Student: The target is a plasmid stabilization protein from unclassified Acidobacteriota: MTFRVELAKGAEADLEELYLWVVERAPRQGAAWFNGLEQAILSLDRHPERCPLAPESVDPERPVRVLHYGRARHVYRILFSIDNAEPVVYVLHVRRGAREALGSPTFRAGRSSET

The starting nanobody, numbered sequentially along its chain, is: QLQLQESGPGLVKPSETLSLTCTVSGGSSKRDFLLLSWIRQPPGKGLEWIGHINLYGYANYNPSLENRVTISVDTSKNQFSLKLSSVTAADTAVYYCARNLRPLPRFLRFDYRGQGTLVTVSS

Folding the sequences together gives this model.
């Protein structure tokens, strides 16, 4: 089954801020890194259930899953939900991993983005 | 308020280079110029993303066009440009410049775009 992948307003805002932050700090490499982020998001069109539930998934009727993008110290968390009826994946947020997760379990990347 | 205006010839001969300029006015911050796109709409068809350029001059192009397309920016003039070489009748379209709401070309969404300019490729 192939899912449409859509971006919620929160994800749009997160991506704009992240893009500005990345290209200001790494002008040459930042835009290319962001293309990889896009490919990671698009990969959710197939088998999005492969991704584990996020710690933010506190309502069992509204599961939130996480896909990790990046490596080691520079991991970003793509938070999304699945609507099997449409079918569609809603990307809710893109947040930096573990930045303020003192005492929280740290998930390792389950599936790396394609280069 | 942010405004974008396309300019350039409306008629281009086959095999020549299509050249358009977008003038951006009314912007006040880096975010207003962060990521700018050229898009086109051939007659009776949907929008096609041509490419985008960030305010630092780094561009990405639609793979189907990348061997013929160049986008450049001149921040001192608040302008960015499109050159599309070796045009054919298939390149006839309304061409728009636009500010991207999303930095993801597979998820096209624009909050500001120009009126569009028709470019016809014909002898």
């Amino acid at each position: 089954m192939t899912f449409r992948v859509e971006l919620a307003k929160g994800a749009e805002a997160d991506l704009e801020e992240l893009y500005l932050w990345v290209v200001e700090r790494a002008p040459r490499q930042g835009a290319a890194w962001f293309n990889g982020l896009e490919q990671a998001i698009l990969s959710l069109d197939r088998h999005p259930e492969r991704c584990p539930l996020a710690p933010e998934s506190v309502d069992p009727e509204r599961p939130v899953r996480v896909l990790h993008y990046g490596r080691a110290r520079h991991v970003y968390r793509i938070l999304f939900s699945i609507d099997n009826a449409e079918p569609v994946v809603y990307v809710l947020h893109v947040r930096r991993g573990a930045r303020e997760a003192l005492g929280s379990p740290t998930f390792r990347a389950g599936r790396s983005s394609e280069t | 308020q942010l405004q974008l205006q396309e300019s350039g010839p409306g008629l281009v001969k086959p095999s020549e280079t299509l050249s358009l300029t977008c003038t951006v006015s009314g912007g006040s911050s880096k975010r207003d110029f962060l990521l700018l796109s050229w898009i086109r709409q051939p007659p009776g068809k949907g929008l096609e993303w041509i490419g985008h350029i960030n305010l630092y001059g780094y561009a990405n192009y639609n793979p189907s066009l990348e061997n013929r397309v160049t986008i450049s920016v001149d921040t001192s003039k608040n302008q960015f440009s499109l050159k599309l070489s070796s045009v054919t009748a298939a390149d006839t379209a309304v061409y728009y410049c636009a500010r991207n709401l999303r930095p993801l070309p597979r998820f096209l969404r624009f909050d500001y775009r120009g009126q569009g300019t028709l470019v016809t490729v014909s002898s």

Tutor: All structures here are modeled, and the binding effects estimated from them have not been tested experimentally.

Student: What do the binder mutations N60F and L101V do?

Tutor: They are predicted to weaken binding, so the starting design remains our reference. There, N60 in CDR2 grazes target N35, and L101 in CDR3 rests against target E12. The mutant cannot be placed reliably, so its contacts offer no explanation.

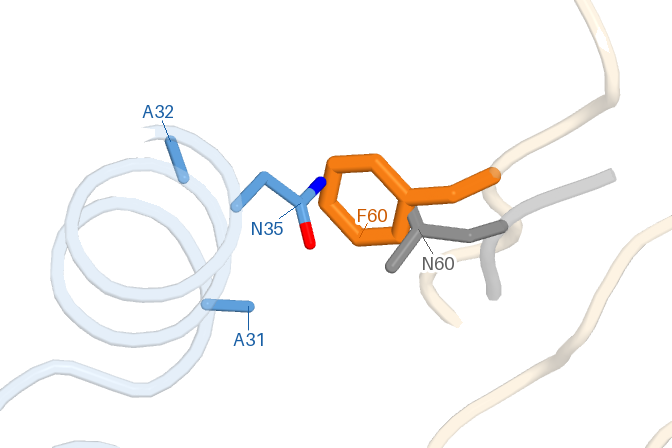
N60F near target A31, A32 and N35, with the old side chain gray, the new one orange and target residues blue. The close-ups each come from a single predicted structure, whose polar contacts are dashed; the discussion ignores those that don't recur across predictions.

Student: What about R102F and R106A in CDR3?

Tutor: Predicted affinity is about the same, and the reference stays. Position 102 gives up a salt bridge to target E12 and a hydrogen bond to target L7's backbone, but touches both residues and adds L15. A106 keeps its backbone hydrogen bond to target E38. New nonpolar contact may offset the losses.

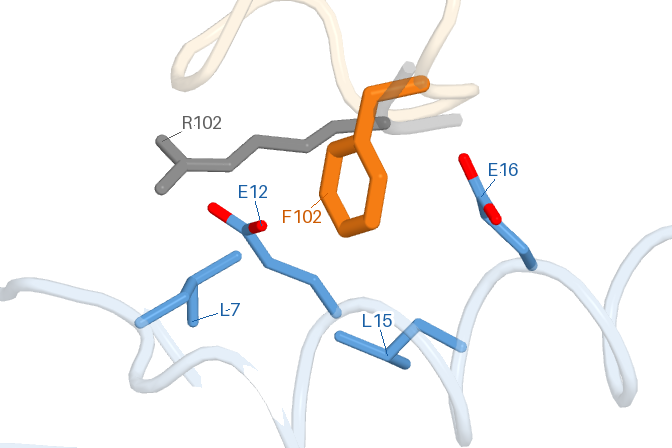
R102F beside target L7, E12, L15 and E16.

Student: And Y56W with P105K?

Tutor: This mutant is predicted to bind more weakly. In the reference, Y56 in CDR2 lies against target V23 and E24, while P105 in CDR3 skims target E38. Extra bulk or a looser loop might be responsible, but there is no dependable pose to judge from.

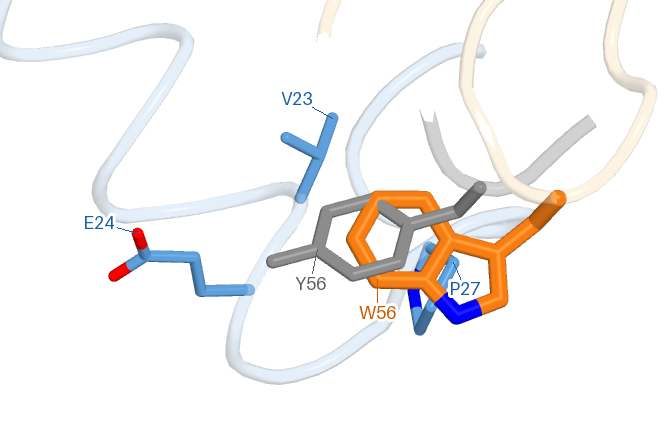
Y56W near target V23, E24 and P27.

Student: How do L101T, R102K and R106V fare?

Tutor: They bring a predicted loss. The original residues engage target L7, E12, E38 and L42. Lysine keeps arginine's charge but not its hydrogen-bonding geometry, though the mutant's uncertain placement leaves the cause open.

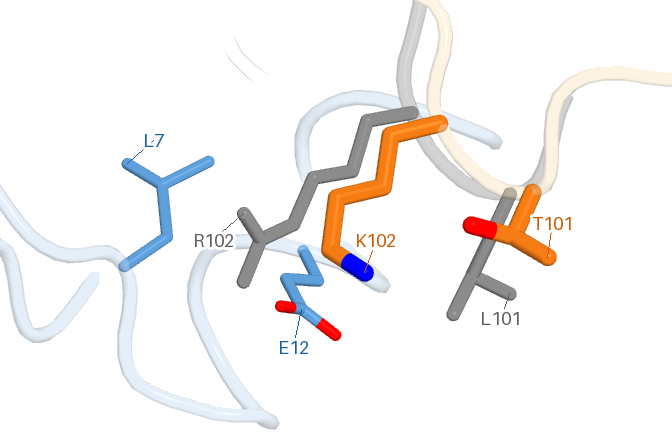
R102K and L101T beside target L7 and E12.

Student: What happens with N54F, N60E and R102Y?

Tutor: Predicted affinity rises sharply, and this becomes the reference. In CDR2, F54 gives up a hydrogen bond to target Y19 but packs against Y19 and A31, while E60 hydrogen-bonds to target N35. Y102 loses the salt bridge to target E12 but hydrogen-bonds to it and reaches L15. The rings may bury more nonpolar surface, although no single mutation can take the credit.

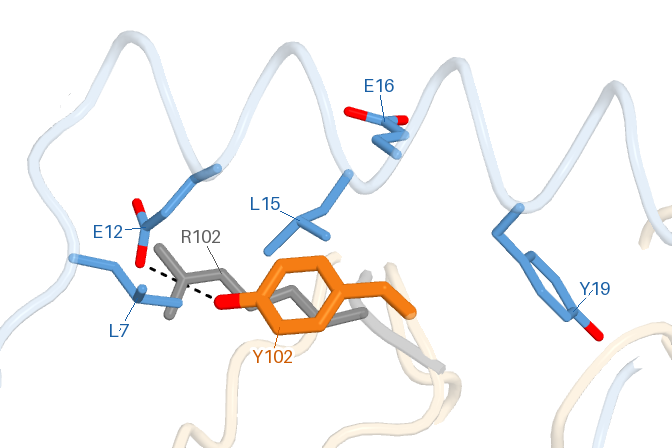
R102Y, with the old binder overlaid on the new pose, among target L7, E12, L15, E16 and Y19.

Student: What if we add R31E, L35F and F107L?

Tutor: That is predicted to impair binding greatly. In CDR1, E31 still touches target L20, but F35 hardly reaches target Y19. In CDR3, L107 retains target V5, L7, I41 and L42 while losing E38. A smaller side chain on that patch, or E31's negative charge near an acidic helix, could contribute.

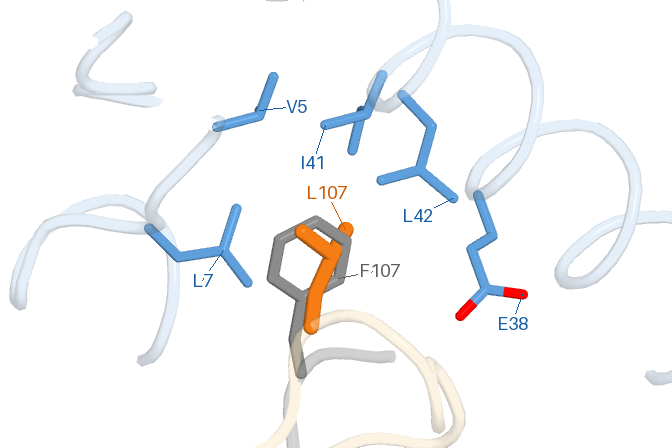
F107L among target V5, L7, E38, I41 and L42.

Student: And Y102F with L104F?

Tutor: The pair is predicted to strengthen binding and is carried forward. F102 keeps its packing without the hydrogen bond to target E12. F104 retains leucine's contacts with target L15, F34 and E38 and adds L37 and I41, suggesting that the larger ring fills this mostly hydrophobic surface better.

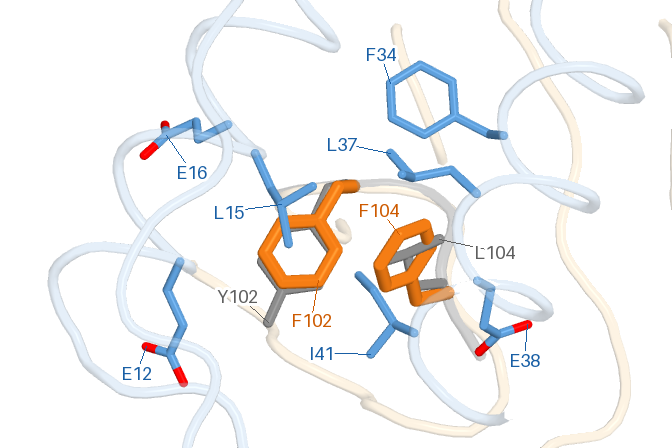
L104F and Y102F with target E12, L15, F34, L37, E38 and I41.

Student: What comes of R31T, P103L and F104R?

Tutor: A large predicted loss. In the reference, R31 only brushes target L20, whereas P103 sits against target Y19 and F34. Arginine at 104 would bring charge into largely nonpolar surroundings, a plausible penalty, but the mutant has no trustworthy pose to show it.

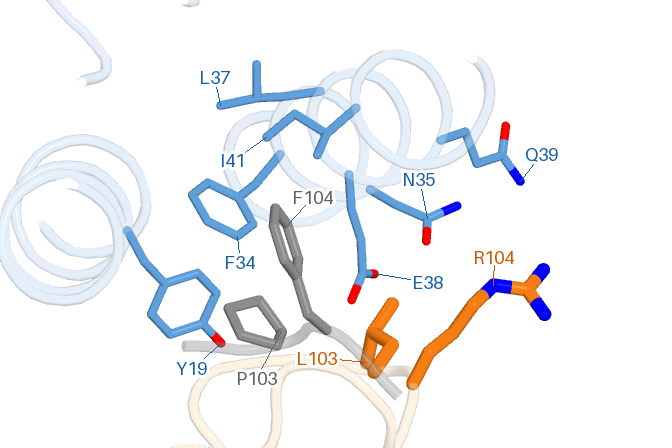
F104R and P103L near target Y19, F34, L37, E38 and I41.

Student: How about E60N and R106M?

Tutor: Predicted affinity falls. N60 loses the hydrogen bond to target N35, while M106 preserves arginine's backbone bond to target E38 and its contacts with E38 and L42. The missing bond or the loss of positive charge near E38 may matter.

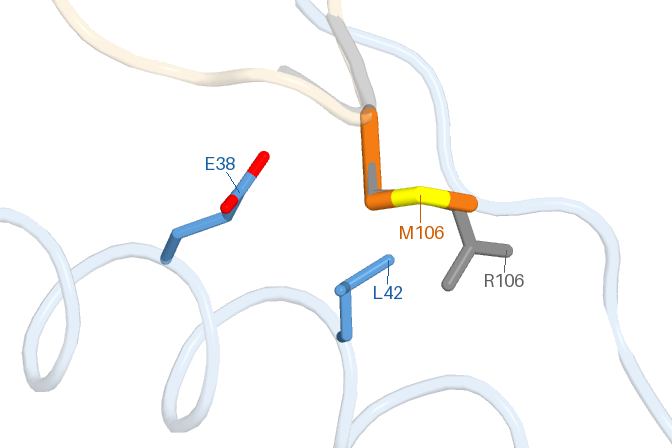
R106M beside target E38 and L42.

Student: What do L35K and Y56I do?

Tutor: They are predicted to weaken binding considerably. K35 still meets target Y19, but puts a charge where leucine offered a nonpolar surface. I56 touches target P27 while losing tyrosine's hydrogen bond to its backbone and the contact with target R28. Binder L34 and R106 also lose their backbone bonds to the target, so the disturbance may spread beyond the mutated sites.

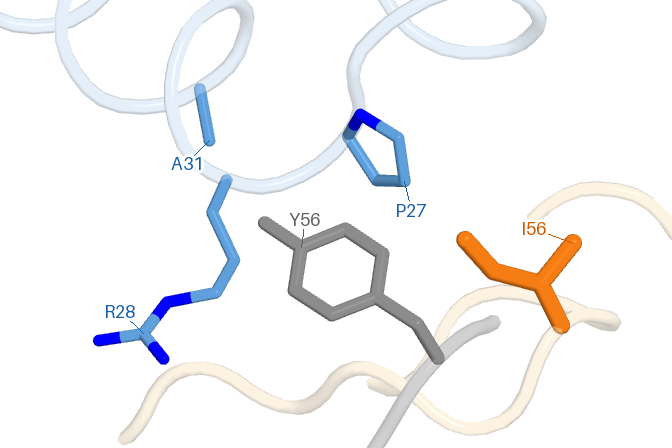
Y56I near target P27, R28 and A31.

Student: What about L34M, F54N, E60N and R109H?

Tutor: This mutant is predicted to bind more tightly and becomes the reference. M34 in CDR1 loses a backbone bond to target Y19 but spreads across Y19, L20 and V23. N54 leaves target Y19 and A31 to touch V23 and hydrogen-bond to P27's backbone. H109 in CDR3 replaces a salt bridge to target E12 with a hydrogen bond, and binder R31 gains salt bridges to target E16 and E17. Together these changes seem to outweigh the bond that position 60 loses to target N35.

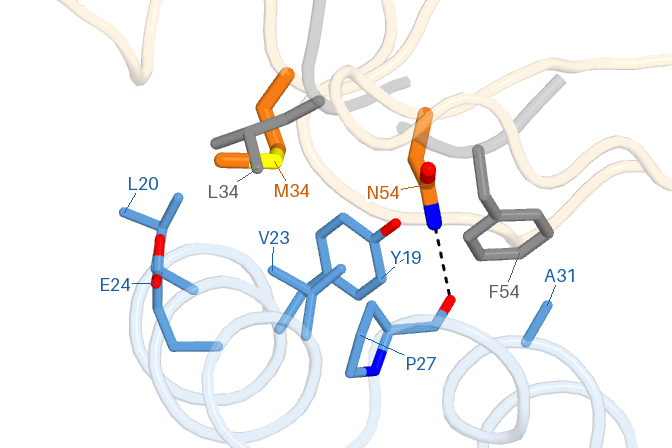
L34M and F54N among target Y19, L20, V23, P27 and A31.

Student: And P105R, R106L and F107M?

Tutor: Predicted affinity falls steeply. R105 gains a backbone hydrogen bond to target E38, but L106 cannot make the salt bridge to E38 or the hydrogen bond to target N35 that arginine forms in this reference. M107 keeps the hydrophobic neighbors yet no longer packs against E38. Losing both the charge pairing and the flat ring probably costs more than the new bond returns.

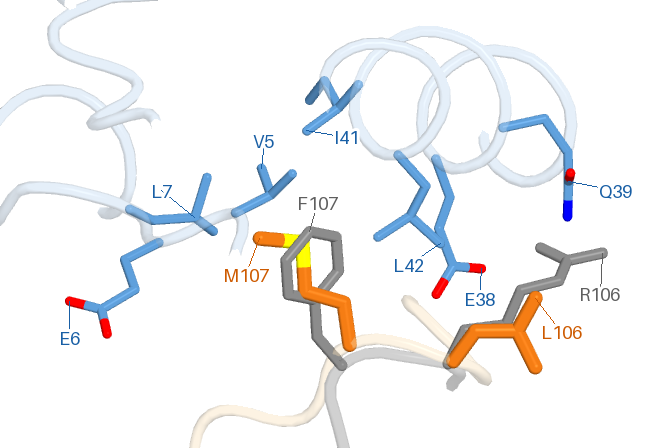
F107M and R106L with target V5, L7, E38, I41 and L42.

Student: What if R106L is paired with F107V?

Tutor: That mutant is predicted to bind much more weakly. L106 loses all of arginine's polar bonds and touches only target L42, while V107 keeps only target L7. Valine appears too short to span the patch between the target's strand and helix, though its effect cannot be separated from that of R106L.

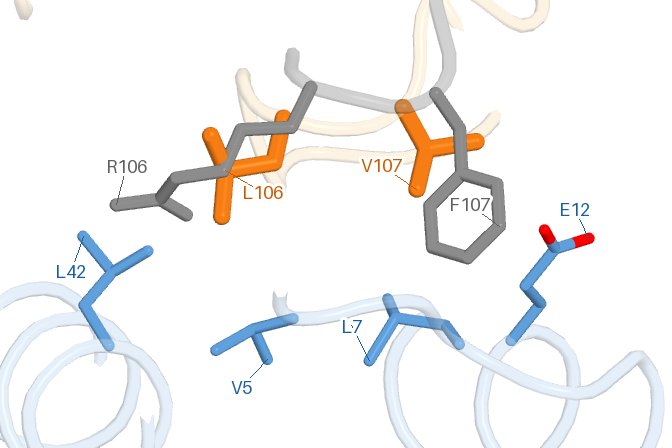
F107V and R106L, with the old binder overlaid on the new pose, near target V5, L7, E12 and L42.

Student: How do K30G, R31S, L35W and F102L turn out?

Tutor: They are predicted to impair binding severely. In the reference, K30 and R31 form salt bridges with target E24, E16 and E17, L35 rests on target Y19, and F102 covers a broad surface including target L7, L15 and F34. Removing both positive charges and reshaping the packing could each hurt, but the modeled placement is too uncertain to tell.

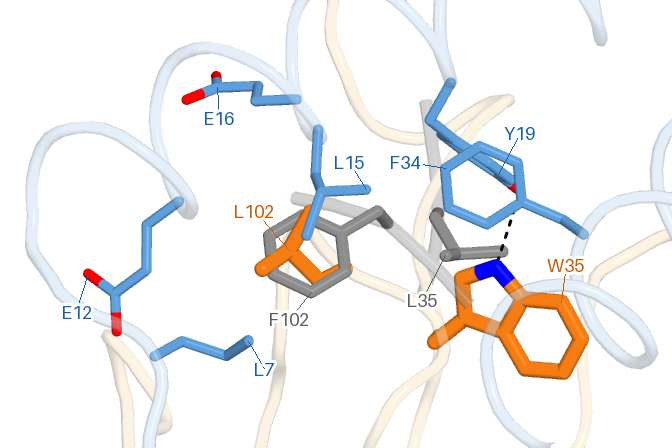
F102L and L35W near target L7, E12, L15, E16, Y19 and F34.

Student: What about returning to earlier residues with M34L, N54F, F102Y and F104L?

Tutor: The result is a large predicted loss. L34 and F54 both let go of target V23, and F54 lacks the bond to target P27. Y102 regains its hydrogen bond to target E12 but loses E16, Y19 and F34, while L104 gives up target L7, L37 and I41. The reduced packing may be the main cost.

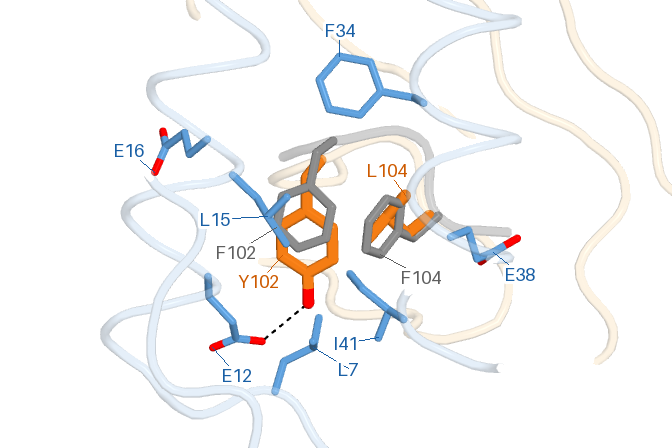
F104L and F102Y among target L7, E12, L15, F34, E38 and I41.

Student: And Y58V, F102Y and F107V?

Tutor: These are predicted to weaken binding markedly. V58 in CDR2 stays against target P27 and R28 but loses the hydrogen bond to R28. Y102 again covers less of the target than phenylalanine, and V107 leaves the hydrophobic patch, merely grazing target E38. That vacated patch is a likely contributor.

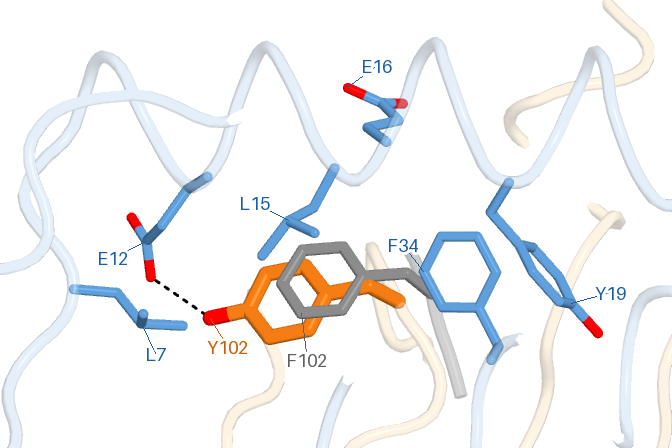
F102Y beside target L7, E12, L15, E16, Y19 and F34.

Student: Which design comes out best overall?

Tutor: The one carrying L34M, R102F, L104F and R109H, which is predicted to bind far more tightly than the start, with a confidently modeled interface: QLQLQESGPGLVKPSETLSLTCTVSGGSSKRDFMLLSWIRQPPGKGLEWIGHINLYGYANYNPSLENRVTISVDTSKNQFSLKLSSVTAADTAVYYCARNLFPFPRFLHFDYRGQGTLVTVSS

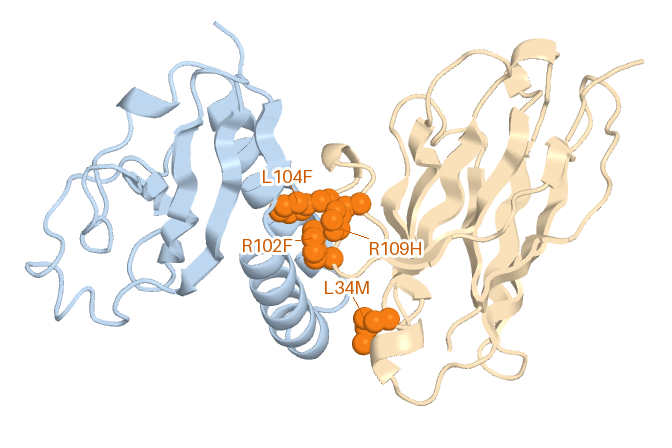
The final complex, with the target pale blue, the binder pale orange and side chains that differ from the start as orange spheres.

Student: So what does this target want from a binder?

Tutor: The predictions favor an aromatic CDR3, with F102, F104 and F107 covering the hydrophobic surface formed by target V5, L7, L15, F34, L37, I41 and L42. Methionine at 34 extends the packing over target Y19, L20 and V23. Around these, they favor positive side chains at 30, 31 and 106 facing target glutamates, and hydrogen-bonding ones at 54, 56, 58 and 109.

They disfavor smaller side chains at 107, charge at 35 or 104, an acidic residue at 31, and aliphatic replacements for the CDR2 tyrosines. Because the mutations come in groups, each of these preferences remains an inference.